# Mutations in a minibinder against ammonia monooxygenase

The target is ammonia monooxygenase from Bacteroidota, possibly a single domain of it.

Target sequence: MTKFHEIKEGVFVFHCPGCNEIHIVDSRWTFNENVNTPTISPSLLVRYRHPKGHSNKNPAPLGYSGEYVEEVCHSFIKDGAIQFLPDCTHKMAGTTVDIPDFETLHPDWKDL

Starting binder sequence: QKFDYFLRQKPPGEEEDEEEELEINYLYYLLNFAKELKEAKKKKGGKMSEKEMLKALIKIMEKKGMNTTPFKKKLQ

Backbone model:
């Protein structure tokens, strides 16, 4: 079971259970080099935007010029768990959960 | 011109860097379409260069009606 995966030298990915999206950590963070029980420092701040009412699975029409919304995922990652700060815009704000196994959710990542 | 889903990731206090953001989004989309890219590799008989991977990603995203403008600029 592996929570962080190195996709290129010094660049790691994991599946964020709060966003249900892949997040990326690189040399800008200090990492304990334990992919099974990762700890990074400092916190991870992810901002992502999307057309209002749309997602990657339900994309807006090409040429969309309407409203965008910004989502925030702000967390600490320690000992294989992710602690979401209250400023997260997703349902897991203010909670701590275990980071899932990456290959279970993304089985094709190695073939890239 | 921006992606429909645009990621920015940083440590607190870091300033945004457009080139880093583009690379992060490239990696994000490669991983999200890993299955489709794997199938494209099989049809080409195996390996793909970085440029071929980007072209394949653009084609996949266009089939889904997604904006690919920043990646087309990266290709140039």
């Amino acid at each position: 079971m592996t929570k962080f995966h190195e996709i290129k030298e010094g660049v790691f990915v994991f599946h964020c259970p709060g966003c249900n999206e892949i997040h990326i950590v690189d040399s800008r963070w200090t990492f304990n080099e334990n992919v099974n029980t990762p700890t990074i420092s400092p916190s991870l701040l992810v901002r992502y935007r999307h057309p209002k009412g749309h997602s990657n699975k339900n994309p807006a029409p090409l040429g969309y010029s309407g409203e965008y919304v910004e989502e925030v995922c702000h967390s600490f990652i320690k000992d294989g768990a992710i602690q979401f700060l209250p400023d997260c815009t997703h349902k897991m704000a203010g909670t701590t959960v275990d980071i899932p196994d990456f290959e279970t959710l993304h089985p094709d990542w190695k073939d890239l | 011109q921006k992606f429909d889903y645009f990621l920015r990731q940083k440590p607190p206090g870091e300033e945004e860097d457009e080139e880093e953001e583009l690379e992060i989004n490239y990696l994000y989309y490669l991983l999200n379409f890993a299955k489709e890219l794997k199938e494209a590799k099989k049809k080409k008989g195996g390996k793909m260069s970085e440029k071929e991977m980007l072209k394949a990603l653009i084609k996949i995203m266009e089939k889904k009606g997604m904006n690919t403008t920043p990646f087309k600029k990266k290709l140039q």

Nothing here is measured: every structure and outcome is a computed prediction.

Variant 1. Y5F/Q9S leaves predicted binding about the same. In the binder's N-terminal loop, F5 keeps the tyrosine's contacts with target H50 and N56 and adds S55. On the binder's strand, S9 retains the hydrogen bond to the backbone of target I24 but gives up the glutamine's packing against target I24 and V46. Keeping both the ring and the bond may explain the tolerance. The starting design remains the running best.

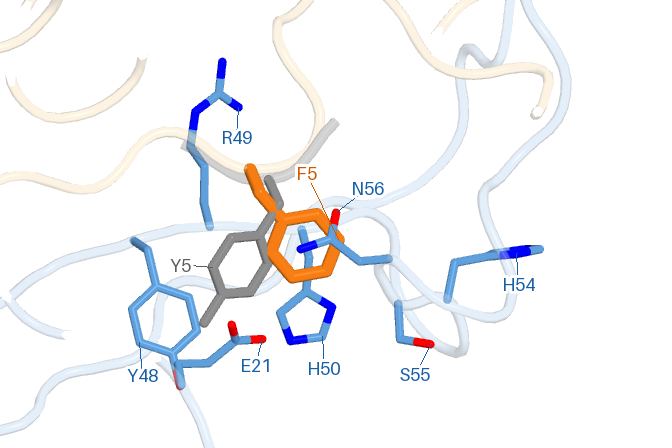
Y5F is shown with the old side chain in gray, the new one in orange and target residues, including H50, S55 and N56, in blue. In every panel, a dashed line is a polar contact in that particular model; the discussion ignores those that don't recur across predictions.

Variant 2. With F6Y/A34H, predicted binding is weaker. Strand residue 6 keeps its backbone hydrogen bond to target R49. On the binder's first helix, A34 sits against target D108 and L112, whereas H34 meets W109 and L112, and nearby binder L31 loses target V13 and L112. The larger histidine may disturb a close fit, although neither mutation is tested alone.

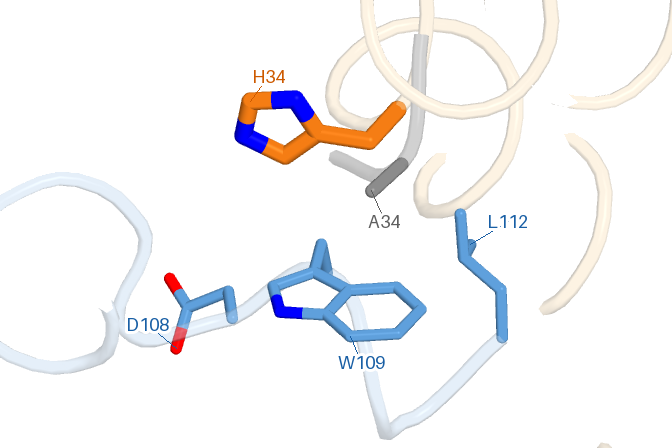
A34H is shown beside target D108, W109 and L112.

Variant 3. K35M makes the design far less likely to bind, by the model. Helix residue K35 only grazes target D108, and the variant cannot be placed reliably on the target. Losing a positive charge near an acidic residue could matter, but so slight a contact does not explain so large an effect.

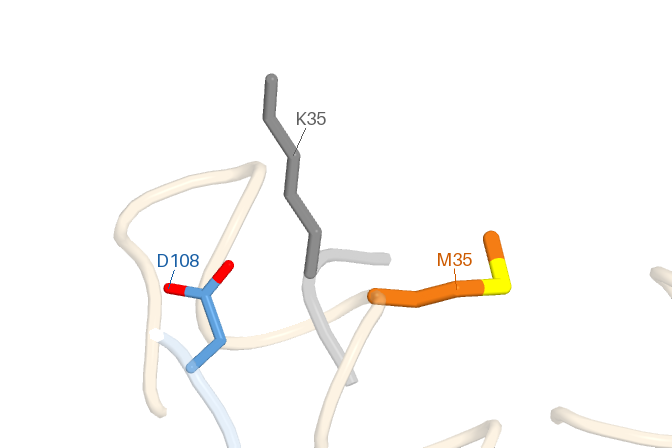
K35M is shown near target D108, with the variant laid onto the earlier design's pose.

Variant 4. F6E gives stronger predicted binding. The strand's backbone hydrogen bond to target R49 persists. Elsewhere, binder F3 gains a backbone hydrogen bond to that arginine, binder Y5 and R8 gain packing against target H54 and R47, respectively, and binder D4 loses target P51. Glutamate plausibly suits the target's arginine-bearing strand better than phenylalanine, though it forms no salt bridge. This variant becomes the running best.

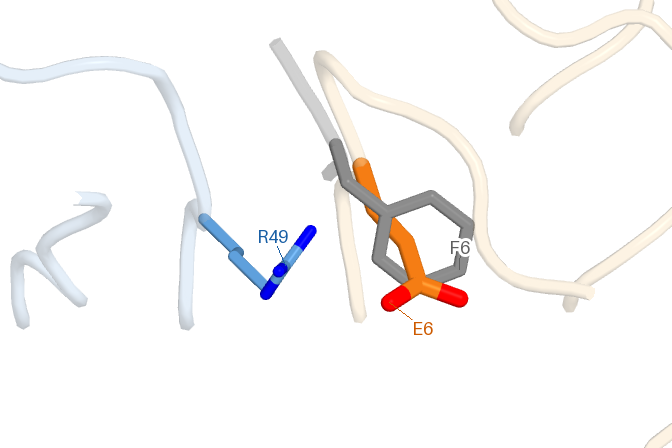
F6E is shown beside target R49.

Variant 5. R8V makes predicted binding much weaker. On the binder's strand, R8 lies against target R47, despite their like charges, and forms a salt bridge with target E70. Valine keeps only the backbone hydrogen bond to target R47. Although valine generally favors strands, it appears to lack the reach and charge to replace these side-chain contacts.

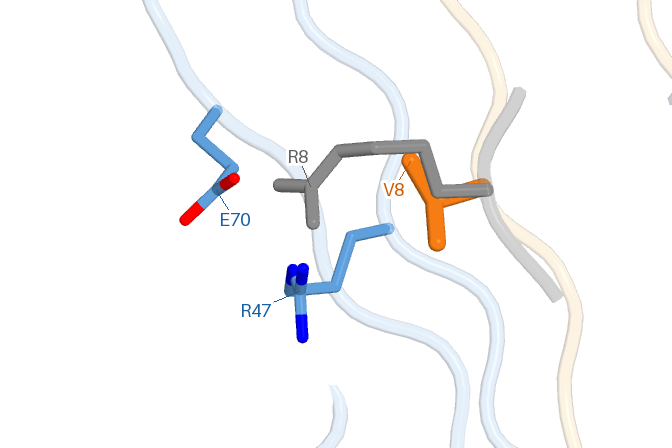
R8V is shown with target R47 and E70.

Variant 6. The Y5E/I24W variant is much less likely to bind, by the model. Binder Y5 nestles among target H50, P51, H54, S55, N56 and P59 and hydrogen-bonds to the backbone of A60. Glutamate keeps only S55 and N56 and brings a negative charge near target E21. On the helix, binder W24 extends the contact with target I24 to V11 and D26. Losing the tyrosine ring is a plausible cost, but the two effects are not separated here.

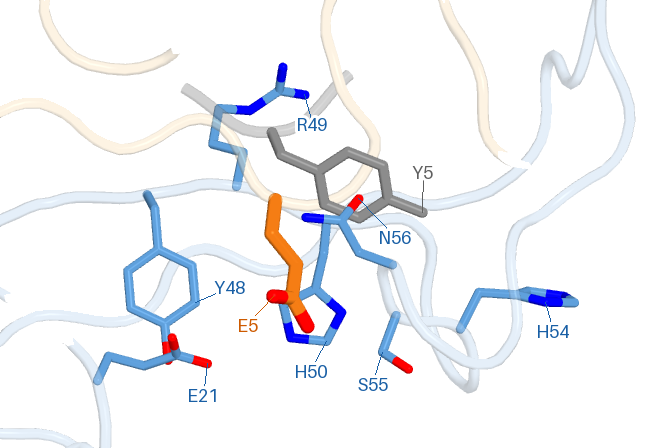
Y5E is shown among target residues including E21, H50, S55 and N56.

Variant 7. With E20K, predicted binding is stronger. Helix residue 20 rests against target R28 in both designs, but lysine adds a salt bridge to target D26. Replacing a like charge with an opposite one near this aspartate is the likely benefit. The running best now carries F6E/E20K.

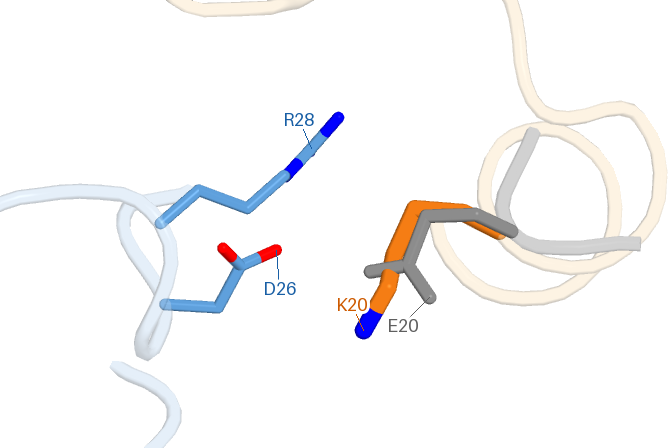
E20K is shown with target D26 and R28.

Variant 8. R8V, now on the F6E/E20K background, again gives much weaker predicted binding. Backbone pairing with target R47 survives, while the packing against that residue and the salt bridge to target E70 disappear. Binder Y28 also loses its hydrogen bond to target N56. The repeat suggests that backbone pairing alone is insufficient at position 8.

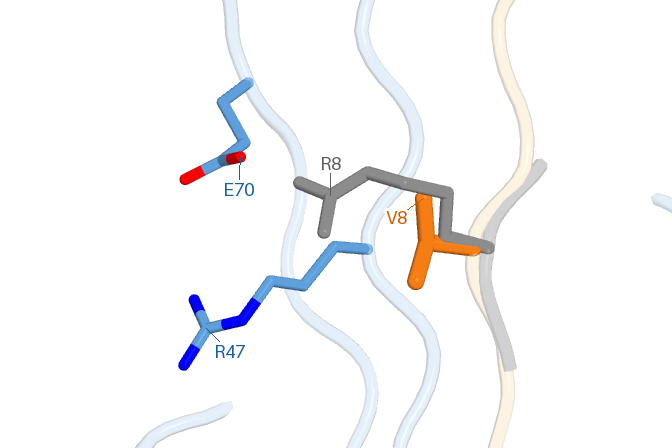
R8V is shown beside target R47 and E70.

Variant 9. L7N/N32K leaves the design far less likely to bind, by the model. Strand residue L7 presses against target Y48, whereas asparagine only brushes target I22, V46, R47 and Y48. Binder Y28 also loses its contact with target I22 and its hydrogen bond to Y48. Helix residue 32 touches target N56 either way. A polar amide in a largely hydrophobic patch is the likelier cause, though the lysine may contribute.

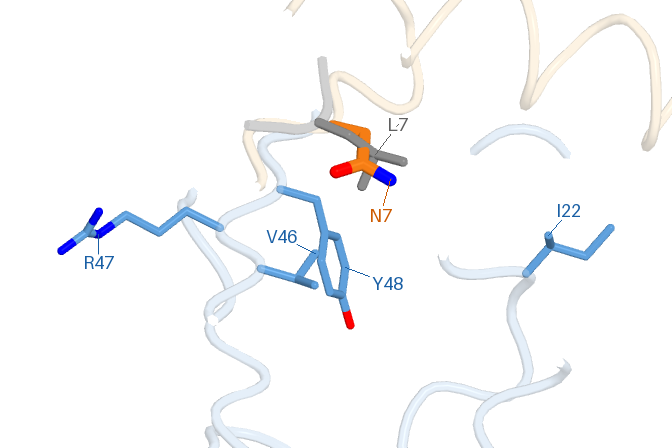
L7N is shown with target I22, V46, R47 and Y48.

Variant 10. N32S has no clear effect on predicted binding. The helix asparagine's packing against target N56 gives way to a serine hydrogen bond with the same residue, which binder F33 now also touches. One small polar side chain seems to serve as well as the other, and the mutation is not carried forward.

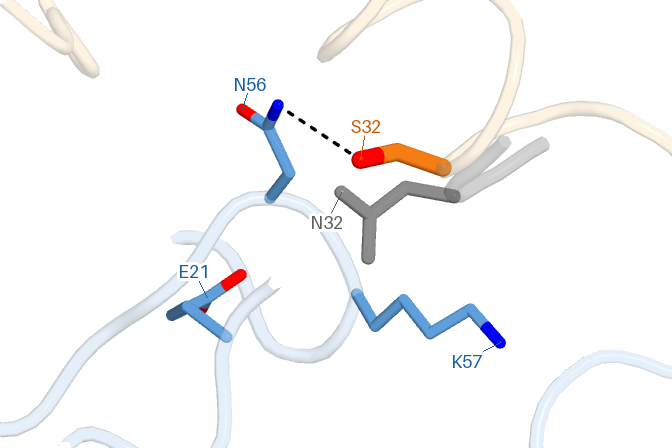
N32S is shown near target E21, N56 and K57.

Variant 11. With E6D/R8Y, the design is about as likely to bind as the running best, by the model. Binder Y8 loses the salt bridge to target E70 but still lies against target R47. That arginine now forms salt bridges with binder D6, E16 and E21. These gains may offset the loss, so the result does not show that tyrosine alone can replace arginine. Neither mutation is kept.

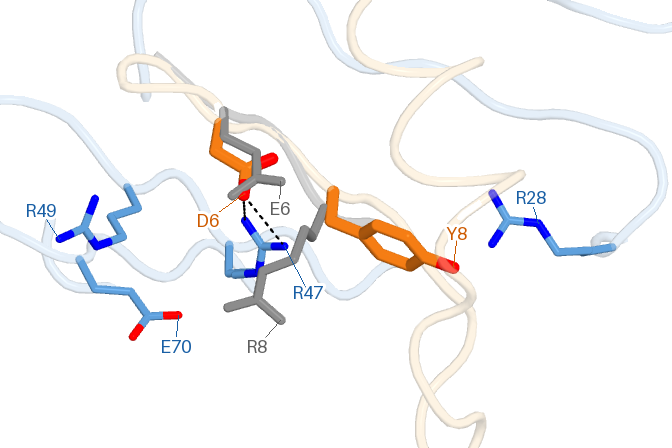
E6D/R8Y is shown with target R28, R47, R49 and E70.

Variant 12. E21R results in weaker predicted binding. On the binder's helix, E21 makes only marginal contact with target R28, and the new arginine finds no consistent partner. A positive charge near target R28 may be unfavorable, but the direct contacts do not explain the result.

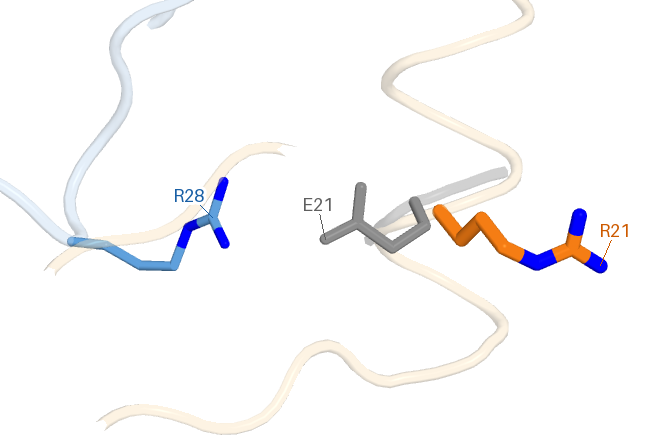
Binder E21R is shown near target R28.

Variant 13. R8W makes the design less likely to bind, by the model. Tryptophan maintains the strand's backbone pairing and covers target L45 and R47, but cannot form the salt bridge to target E70. The penalty is smaller than with valine, which suggests that packing by a large side chain recovers part of what arginine provides.

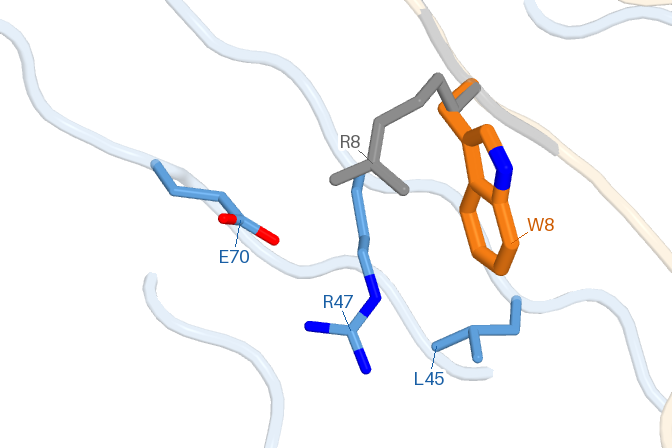
R8W is shown with target L45, R47 and E70.

Variant 14. For Q9N/K20E, predicted binding is much weaker. Binder Q9 reaches from the strand to target H23, I24 and V46 and hydrogen-bonds to the I24 backbone. Asparagine, one methylene shorter, makes only glancing contacts. K20E reverses the earlier mutation, trading the salt bridge with target D26 for one with R28. The reversal probably accounts for part of the decline, and the shortened amide may add to it.

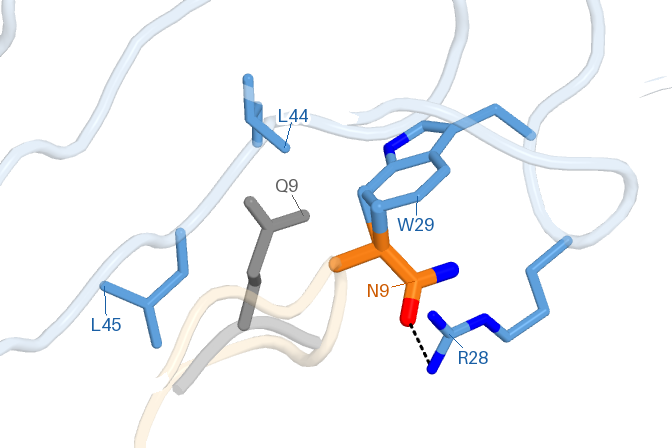
Q9N is shown with target R28, W29, L44 and L45, with the old binder laid onto the new pose.

Variant 15. I24W on its own gives weaker predicted binding. The binder's isoleucine touches target I24, and tryptophan adds target V11 and D26, including a hydrogen bond to the latter. However, binder P12, Y28 and L30 lose their packing against target P42, I22 and W109, respectively, so the bulky ring may shift the wider interface. The steeper decline in variant 6 suggests an added cost from Y5E, although the backgrounds differ.

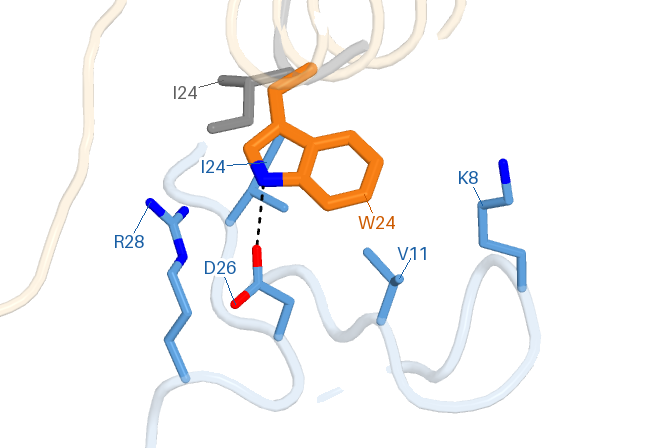
Binder I24W is shown among target residues including V11, I24 and D26.

Variant 16. After L27F, predicted binding is essentially unchanged. Helix residue L27 contacts target I7 and I24, while phenylalanine contacts target I7, K8 and V11. This surface appears to accept either hydrophobic side chain. The running best keeps its leucine.

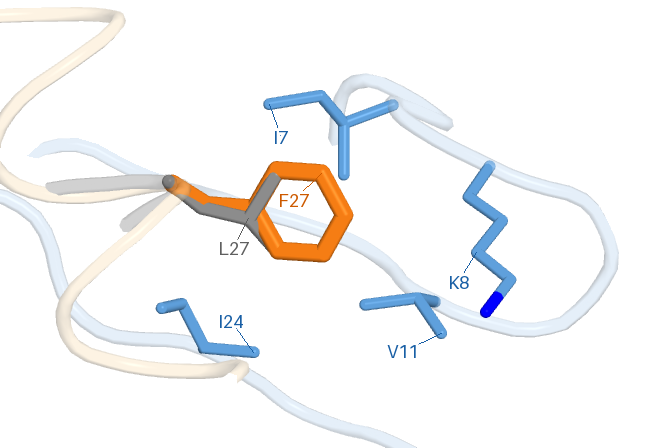
L27F is shown with target I7, K8, V11 and I24.

Variant 17. Y28W/L37I makes the design more likely to bind, by the model. On the helix, Y28 hydrogen-bonds to target E21, Y48 and N56. Tryptophan instead bonds to the backbone of target I22 while staying packed against I22, Y48 and N56. Farther along, binder I37 settles against target L112, which leucine only skims. Either the indole's backbone hydrogen bond or the closer hydrophobic fit could supply the gain. Both mutations join the running best.

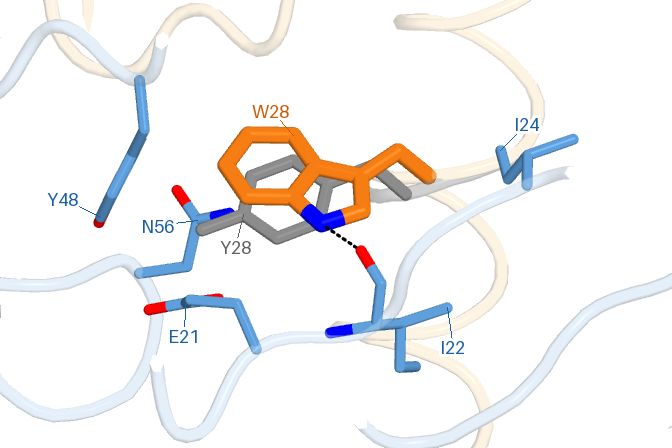
Y28W is shown among target E21, I22, I24, Y48 and N56.

Variant 18. Q9F leads to much weaker predicted binding. Phenylalanine fits against target H23, I24 and V46, but its side chain cannot hydrogen-bond to the I24 backbone. Binder L7 and W28 also lose target V46 and Y48, respectively. That bond is kept by serine in variant 1 and lost by asparagine in variant 14, which suggests that it matters more than packing at this strand position.

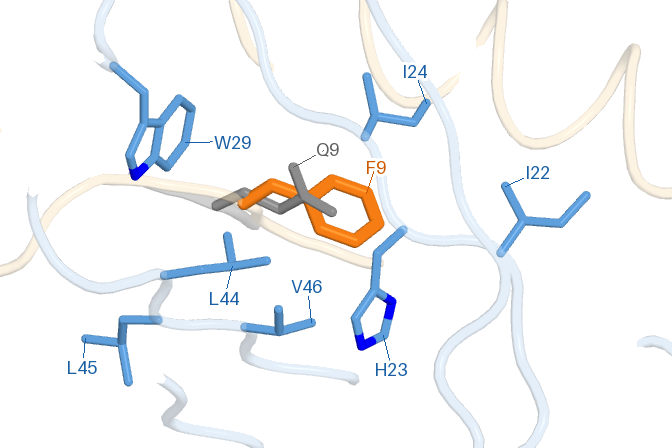
Q9F is shown among target residues including H23, I24 and V46.

Variant 19. The P12Y/Y29A variant is far less likely to bind, by the model. In the loop after the binder's strand, Y12 keeps the proline's contacts with target S43 and H74 and adds a backbone hydrogen bond to S43. On the helix, A29 loses the tyrosine's contact with target N56, and binder L7, L27 and L30 also lose packing. A more flexible loop, the missing ring at position 29, or both may be responsible. Neither mutation is retained.

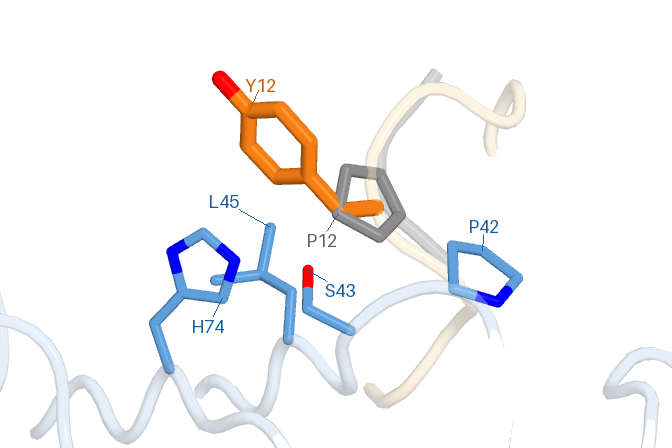
P12Y is shown with target P42, S43, L45 and H74.

The best design overall is variant 17, which carries F6E/E20K/Y28W/L37I. Its predicted binding is much stronger than that of the starting design, and its interface is modelled with confidence.

Final binder sequence: QKFDYELRQKPPGEEEDEEKELEINYLWYLLNFAKEIKEAKKKKGGKMSEKEMLKALIKIMEKKGMNTTPFKKKLQ

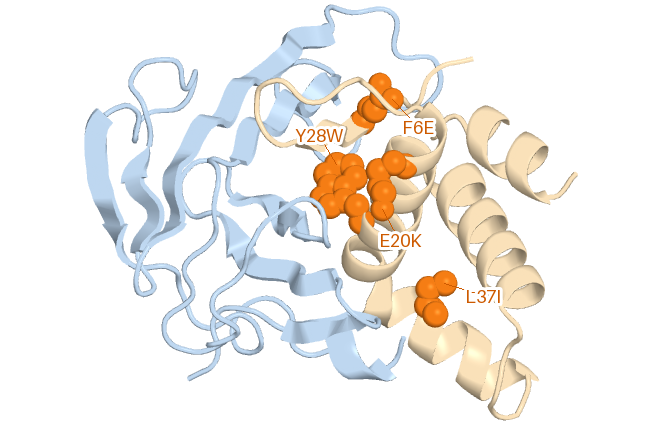
The final complex is shown with the target in pale blue, the binder in pale orange and the side chains that differ from the start as orange spheres.

Against this target, the predictions favor a binder strand, residues 6 to 10, whose backbone pairs with target L45, R47 and R49. Along it, they prefer an acidic residue at position 6, probably a hydrophobic one at 7, and a side chain at 9 that can hydrogen-bond to the backbone of target I24. Arginine is preferred at position 8, although its salt bridge to target E70 is not evident in the final model. Just before the strand, an aromatic ring at position 5 appears to suit the target's surface around H50 and N56.

On the binder's helix, the predictions favor lysine at 20, facing target D26, and glutamate over arginine at 21. Hydrophobic residues at 24, 27 and 31 cover target I7, V13, I22 and I24, with room for phenylalanine at binder position 27. Tryptophan at 28 and isoleucine at 37 are favored as a pair, meeting target I22 and L112, respectively. Binder E23 forms a salt bridge with target K8, as does binder K38 with target D108 and D111, but neither position is tested.

The predictions argue against valine or tryptophan at binder position 8, phenylalanine at 9, tryptophan at 24 and methionine at 35. Y5E, L7N/N32K, F6Y/A34H, Q9N and P12Y/Y29A also look unfavorable, though only on the evidence of double mutants. Added local contacts are an unreliable guide, since larger side chains that gain them can cost packing elsewhere and leave predicted binding weaker.